# Fitting an antibody to an acidic site on a carrier domain

How does an antibody grip a surface where negative charges and exposed loop backbone lie beside oily side chains? Burying the polar groups strips away water that new partners must replace, while the oily groups need a close match in shape. Here that surface belongs to a carrier domain-containing protein from Actinomycetes, and the binder is an antibody Fv.

Target sequence: MASTGIEDVRTWILSRHPERDSLSPDENLIESRLVDSLSFVELVYAIEGASGVEIDFDTIDIQDFQTLSAIEKAFFVTV

Starting Fv: VH: QVQLVQSGAEVKKPGASVKVSCKAFGYDPTLRSRHWVRQAPGQGLEWVGWINLRKGTTNYAQKFQGRVTMTRDTSISTAYMELSRLRSDDTAVYYCARLTPGDDFDAIWGQGTMVTVSS VL: DIQMTQSPSSVSASVGDRVTIACRASESVTYYLNWYQQRPGKAPQLLIYAADHLESGVPSRFSGSGSGTDFTLTINSLQPEDFATYYCQQNFAKAPTFGGGTKLEIK

The predicted pose of the binder on its target:
């Protein structure tokens, strides 16, 4: 795929949930607690590492992090 | 530990402008933005906006769009909030703050700056 | 902007009482909800972040609950130093907004 970076994020999330086999792009990460407040900073670092985009913790819009699709749109899509 | 220190109290007439400063003391590479929050006497807290110090980008509450300007001087770790066309109901304490607490980050508030708008 | 509504606006209670304060968001903020305490003449101080996580140094008599749009702050066994105004604040959106506040008065 054109964005191998989003697959790195998907893999990172799944690695923290060994009981899961899959993670759909539209599954809500925050409401399902696949990513909680304790792991959110680590998720942001994983996204920065995979995308090369700097993310400002002080002005985050959580809507951008609710699904893999949202993360990809916000941090990985180039136009 | 980072401290936010604000400029002193101001008394202004209606129609004037005020510019409040907020200087950070101490080093925290994750403190990249400043939020501004105001509180009229006897009233609640009201978010005014934020500025990203590195990028200079801003986001203002809809109520203040067109009257507030936030700027910064990164060489002295200082953010500024300027409010124009002052009205008597702009009388408030203005705080600068970090509002994104978490496991690695504390909430940080300046001491507040009283701005009084009176004829 | 997401609007935050607190109730009640004020409450009178005695030392030792249990007090609850409600906060409702105009749209879901998931768990990204903070509670602040503000004593007269002081800047607000964080009590609870992420709806139910106590900030370091906050007494265990404080607790938070809720998710989505409806949240509650509870103070068990009210103490004299708890006389203050309490605010909820969402940090879900880029524009973090506050509730109107609840003034806690001791009888």

Binder residues are marked VH or VL and numbered sequentially along each chain. All structures are computer models, and the effects on binding are predicted from them, not measured. Each design makes one or more swaps in the template, the best design so far, which is initially the starting Fv.

## The heavy-chain loops and the light-chain aromatics

Problem: What happens when VH Ser33 to Arg, VL Tyr31 to Gly and VL Phe92 to Leu are combined?

Solution: The design is predicted to bind much more weakly. In the template, VH Ser33 hydrogen-bonds to target Asp56, VL Tyr31 to target Arg33, and VL Phe92 lies against target Ile62, Gln63 and Gln66. The variant has no reliable pose, and the blame cannot be divided among its swaps.

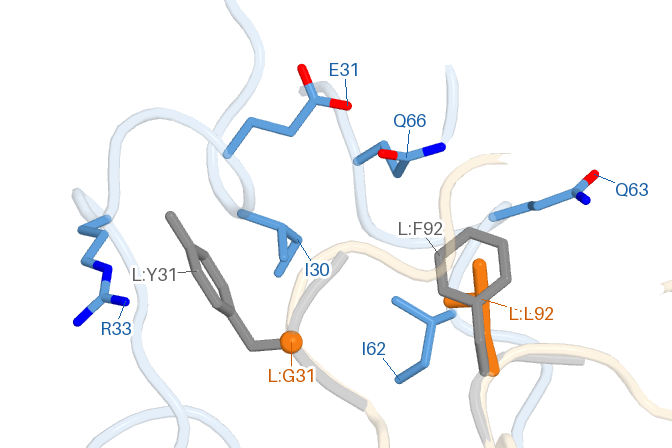
VL Phe92 to Leu and Tyr31 to Gly are overlaid on the earlier pose near target Arg33 and Ile62, with old side chains gray, new ones orange and target residues blue. Throughout, dashed lines are the polar contacts of just the one model drawn; the description keeps to bonds found in a majority of the models.

Problem: What does VH Thr100 to Leu do in CDR-H3?

Solution: The modelled interaction gets weaker. Threonine rests against target Asp58 and hydrogen-bonds to its backbone. Leucine's placement is uncertain, but a larger side chain with no hydroxyl probably suits this polar spot less well.

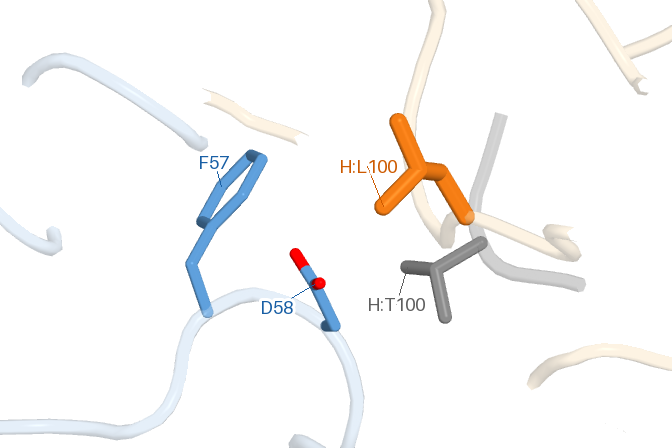
VH Thr100 to Leu is shown beside target Phe57 and Asp58.

Problem: How does VL Tyr31 to Phe, in CDR-L1, fare alone?

Solution: The predicted effect is negative. Phenylalanine lacks the hydroxyl available for the hydrogen bond to target Arg33. That may explain the loss on this template, though no dependable pose confirms it.

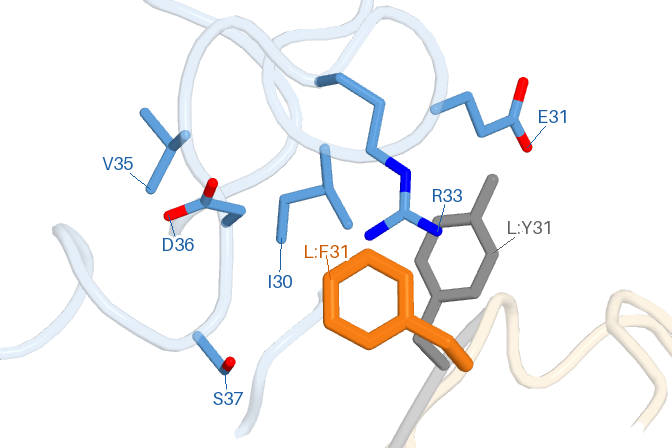
VL Tyr31 to Phe appears near target Ile30, Arg33 and Val35.

Problem: Next door, what follows from VL Tyr32 to Leu?

Solution: The swap is predicted to be strongly deleterious. Tyrosine leans on target Ile62, and a branched leucine may be unable to replace its broad, flat face. The new contacts cannot be established.

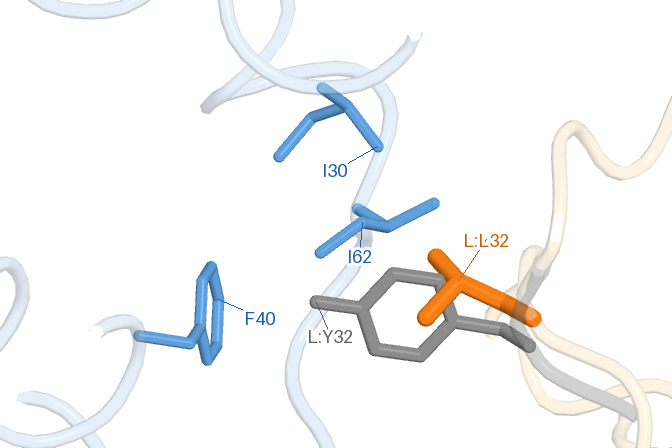
VL Tyr32 to Leu is drawn with target Ile30, Phe40 and Ile62.

Problem: What about VL Tyr32 to Phe?

Solution: This design is predicted to bind more tightly, and it becomes the template. The ring keeps target Ile62 and adds target Phe40, suggesting that this oily patch prefers a ring without a hydroxyl. Neighbouring VL Tyr31 also gains contact with target Asp36 and Ser37, plus a hydrogen bond to the backbone of target Val35.

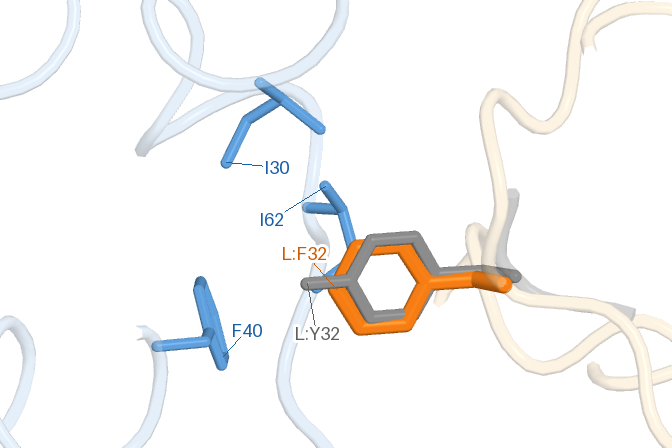
VL Tyr32 to Phe is drawn with target Ile30, Phe40 and Ile62.

## The acidic loop and its flanks

Problem: In CDR-H1, what is the effect of VH Arg32 to His?

Solution: The modelled interaction gets far weaker. Arginine forms a salt bridge with target Glu54, hydrogen-bonds to the backbone of target Ile55 and touches target Asp56. Histidine cannot be placed reliably, but being shorter and mostly uncharged, it is unlikely to do all three.

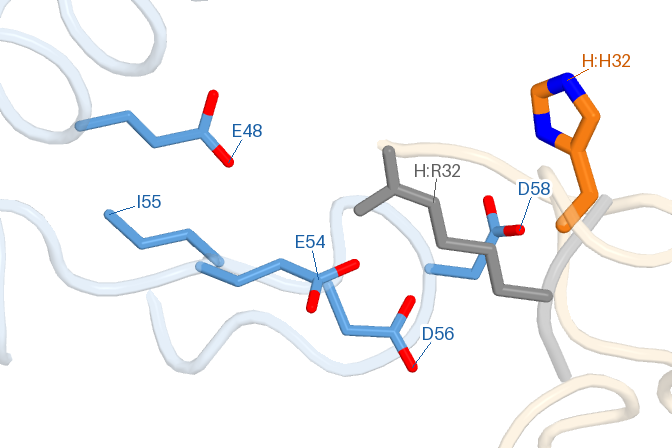
VH Arg32 to His is shown with target Glu54, Ile55 and Asp56.

Problem: In CDR-L3, how does VL Phe92 to Tyr compare with the template?

Solution: It is predicted to bind more weakly. The backbone hydrogen bond with target Ile62 survives, as does packing against target Ile62 and Gln63, while packing against target Gln66 gives way to a hydrogen bond. That bond may not repay the cost of taking the hydroxyl out of water.

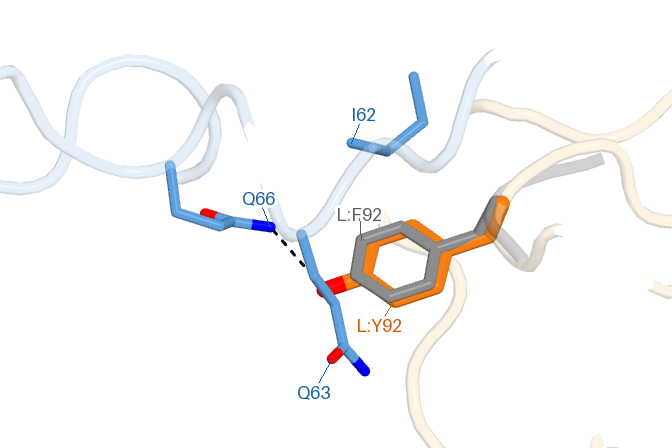
VL Phe92 to Tyr appears beside target Ile62, Gln63 and Gln66.

Problem: What does VL Tyr31 to Phe do now that its neighbour is VL Phe32?

Solution: The swap is predicted to be neutral. The ring still meets target Ile30, Asp36 and Ser37, but loses target Arg33 and the hydrogen bonds to the target backbone from Val35 to Ser37. Packing appears sufficient here, so a swap's effect can depend on its neighbours.

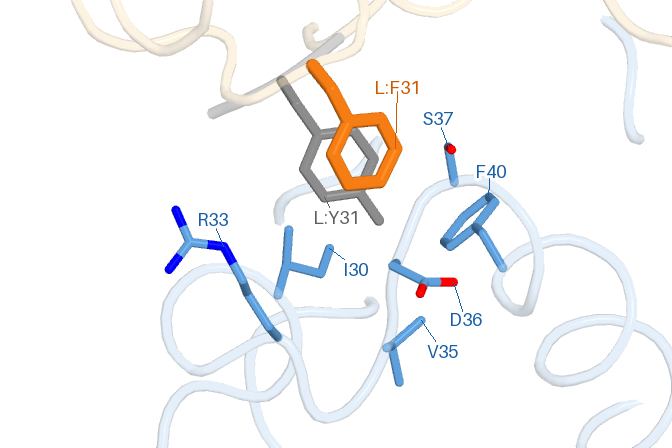
VL Tyr31 to Phe is shown among target Ile30, Arg33, Asp36 and Ser37.

Problem: What comes of VH His35 to Tyr?

Solution: The predicted effect is strongly negative. Histidine hydrogen-bonds to the backbone of target Asp58. The longer tyrosine plausibly breaks that bond and crowds the loop, although the modelling settles on no clear arrangement.

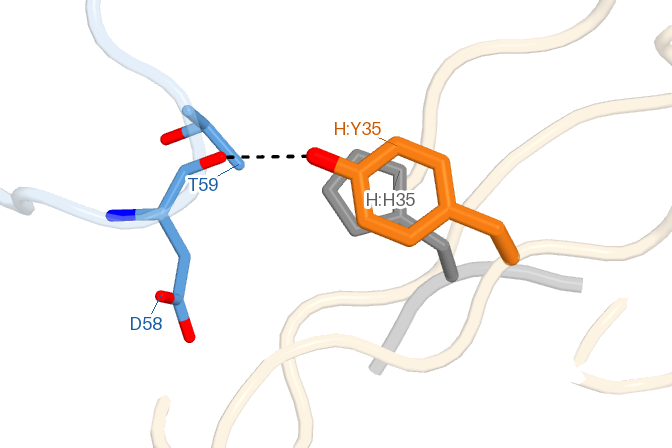
VH His35 to Tyr is drawn beside target Asp58 and Thr59.

Problem: How do VH Arg54 to His, VL Phe32 to Met and VL Phe92 to Met fare together?

Solution: Predicted binding is much weaker. The swaps remove an arginine paired with target Glu54 and exchange both rings around target Ile62 for flexible chains. Any of these could matter, and there is no trustworthy pose to consult.

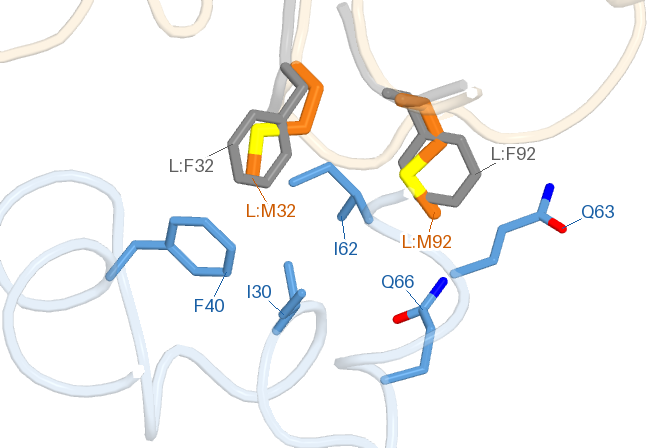
VL Phe32 to Met and Phe92 to Met appear with target Phe40, Ile62 and Gln66.

Problem: What happens with VH Ser33 to Tyr alone?

Solution: It is predicted to be highly deleterious. The small serine hydrogen-bonds to target Asp56, and there may be no room for a ring so close to the loop. The variant's geometry remains unresolved.

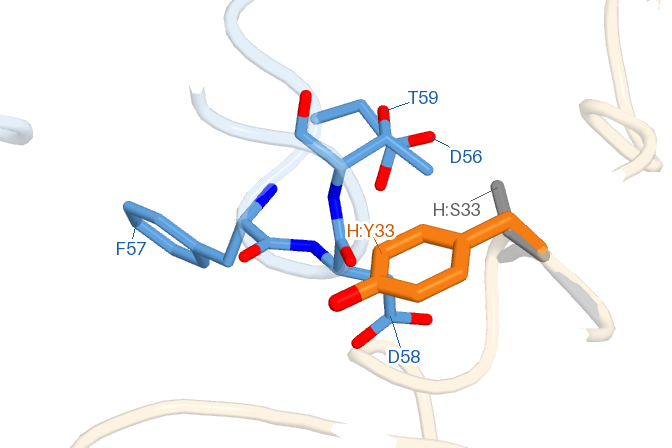
VH Ser33 to Tyr is overlaid on the earlier pose near target Asp56, Asp58 and Thr59.

## The nonpolar patch around target Phe40 and Val41

Problem: What results from VH Pro29 to Phe, VH Phe105 to Ala and VL Tyr31 to Phe?

Solution: The modelled interaction gets much weaker, with no convincing pose. Since the VL swap alone is neutral on this template, suspicion falls on the VH pair. Alanine removes a ring that meets target Val41 and Phe57, while VH Pro29 has no consistent target contact but may shape CDR-H1.

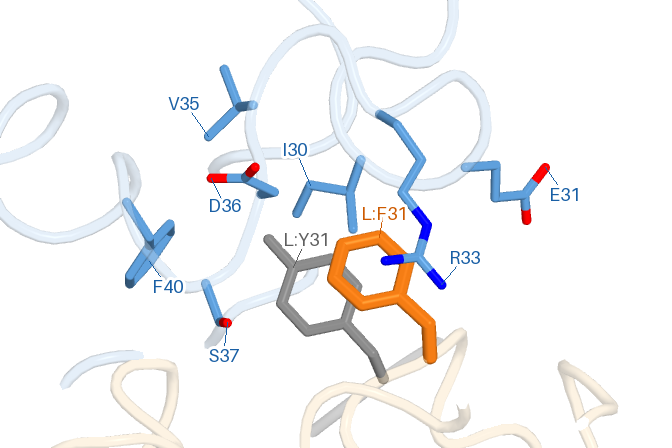
VL Tyr31 to Phe is drawn near target Ile30, Arg33 and Phe40.

Problem: And VH Arg54 to Lys, VH Asp103 to Leu and VL Tyr31 to Phe?

Solution: Predicted binding is about unchanged. Lysine preserves the salt bridge with target Glu54, leucine settles against target Val41 where aspartate only grazes, and phenylalanine retains target Ile30, Asp36 and Ser37. Each swap may be tolerated, or gains and losses may cancel. The template stays.

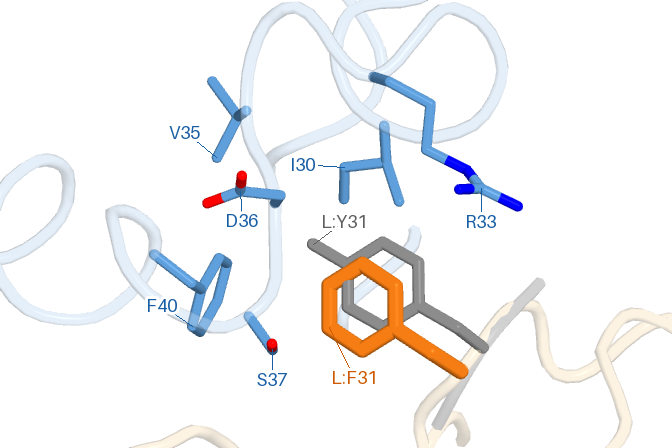
VL Tyr31 to Phe appears with target Ile30, Asp36 and Ser37.

Problem: What is the effect of VL Phe32 to Ile?

Solution: The design is predicted to bind far more weakly. Its pose is uncertain, but isoleucine echoes leucine at this position. Oiliness alone seems insufficient against target Phe40 and Ile62, which apparently favor an aromatic shape.

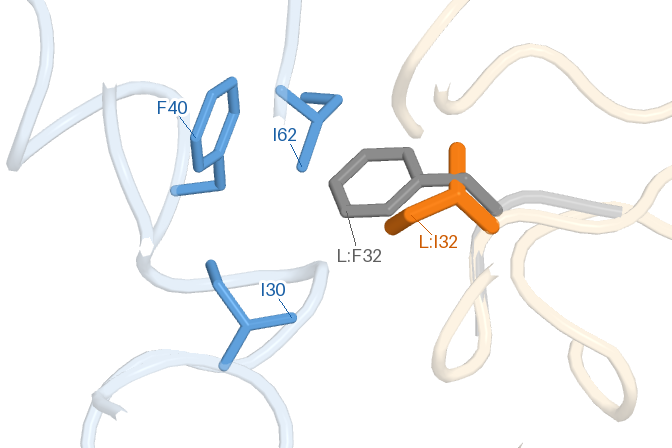
VL Phe32 to Ile is shown beside target Phe40 and Ile62.

## Around target Asp58 and Thr59

Problem: How does VH Ser33 to Thr fare?

Solution: The predicted effect is negative. Threonine touches target Asp58 and Thr59 but loses the hydrogen bond to target Asp56. Its extra methyl may turn the hydroxyl away, consistent with a tight space that suits tyrosine even less.

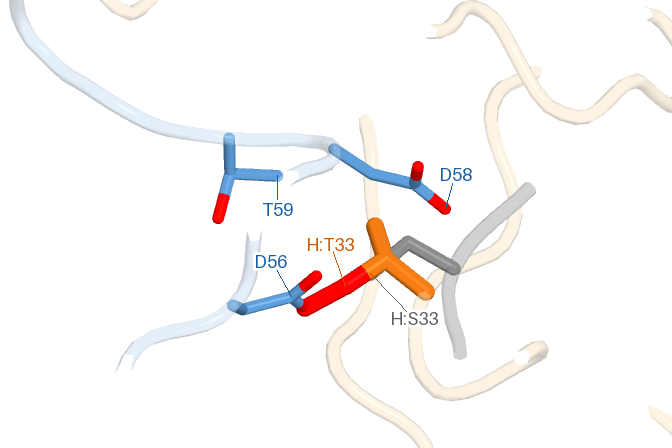
VH Ser33 to Thr is drawn with target Asp56, Asp58 and Thr59.

Problem: What does VL Pro96 to Arg do in CDR-L3?

Solution: The modelled interaction gets much stronger, and this design becomes the template. Proline makes no lasting contact, whereas arginine lies against target Thr59 and hydrogen-bonds to the backbone of target Asp58 and Ile60. Reaching those carbonyls with a long hydrogen-bond donor apparently outweighs the loss of a bond between VL His53 and target Ser37.

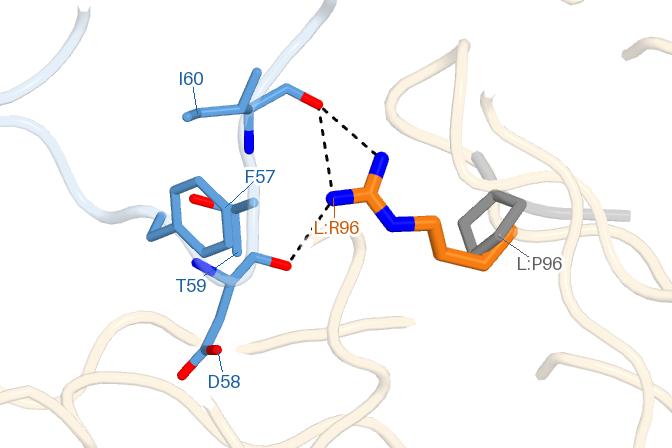
VL Pro96 to Arg appears beside target Asp58, Thr59 and Ile60.

Problem: What follows from VH Asn52 to Lys, VL Thr30 to Ser and VL Tyr31 to Trp?

Solution: The combination is predicted to be beneficial, and all three swaps enter the template. Lysine trades a hydrogen bond to target Asp56 for packing against target Thr59, and serine only brushes target Ile30, where threonine packs. Tryptophan covers target Ile30, Asp36 and Ser37 without tyrosine's backbone bonds or its contact with target Arg33.

Elsewhere, VH His35 adds a hydrogen bond and packing with target Asp58, and VH Arg32 gains contact with target Asp56. VH Arg98 loses its salt bridge to target Asp58, and VL Phe92 leaves target Gln66. No single swap can claim the gain.

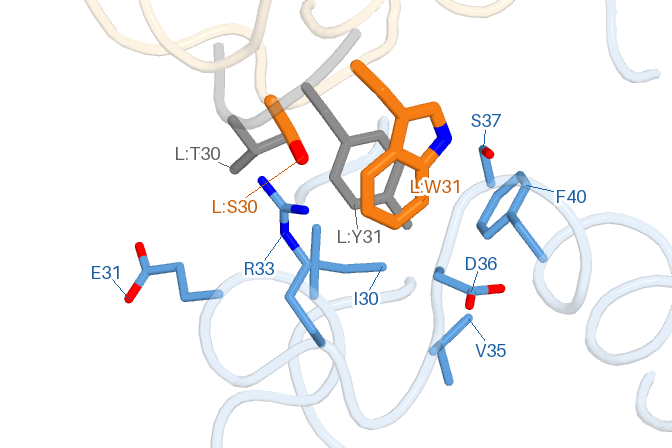
VL Thr30 to Ser and Tyr31 to Trp are shown with target Ile30, Asp36 and Ser37.

Problem: In CDR-H3, what do VH Leu99 to Asn, Asp103 to Ile and Phe105 to Gly do together?

Solution: The design is predicted to bind much more weakly. Isoleucine gains packing against target Phe40, Val41 and Phe57, but asparagine touches target Asp58 without leucine's backbone hydrogen bond. VH Thr100 also loses packing with target Asp58, and VH Arg32 with target Asp56. Neither residue at VH 105 contacts the target consistently here, so glycine may act by loosening the loop, though the swaps cannot be separated.

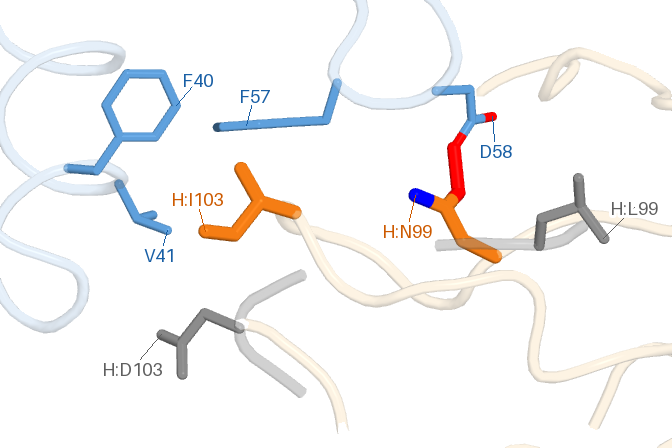
VH Leu99 to Asn and Asp103 to Ile appear near target Phe40, Val41, Phe57 and Asp58, with the old binder overlaid on the new pose.

## The whole interface

The best design carries VH Asn52 to Lys with VL Thr30 to Ser, Tyr31 to Trp, Tyr32 to Phe and Pro96 to Arg. It is predicted to bind much more tightly than the starting Fv, and its interface is modelled with confidence.

Its sequence: VH: QVQLVQSGAEVKKPGASVKVSCKAFGYDPTLRSRHWVRQAPGQGLEWVGWIKLRKGTTNYAQKFQGRVTMTRDTSISTAYMELSRLRSDDTAVYYCARLTPGDDFDAIWGQGTMVTVSS VL: DIQMTQSPSSVSASVGDRVTIACRASESVSWFLNWYQQRPGKAPQLLIYAADHLESGVPSRFSGSGSGTDFTLTINSLQPEDFATYYCQQNFAKARTFGGGTKLEIK

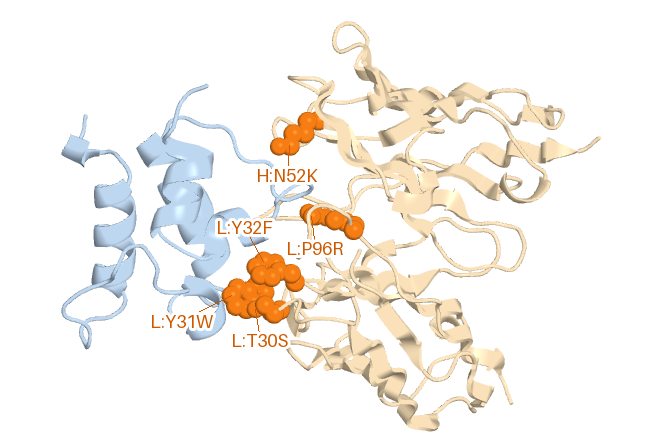
The final complex shows the target in pale blue and the binder in pale orange, with side chains that differ from the start as orange spheres.

Along the target loop from Glu54 to Ile60, the predictions favor well-placed hydrogen-bond donors: long, positive arginines at VH 32 and VL 96, a small serine at VH 33, histidine at VH 35 and threonine at VH 100. Many of their bonds go to the target backbone, so reach appears to matter alongside charge.

Around target Phe40 and Ile62, they favor phenylalanine at VL 32 and VL 92. VL 31 is more permissive once VL Phe32 is present, accepting tyrosine, phenylalanine or, with its companion swaps, tryptophan. The predictions argue against extra bulk at VH 33, 35 and 100, aliphatic side chains at VL 32, hydroxyls on the two phenylalanines, and CDR-H3 changes that gain oily contact at the expense of the hold on target Asp58.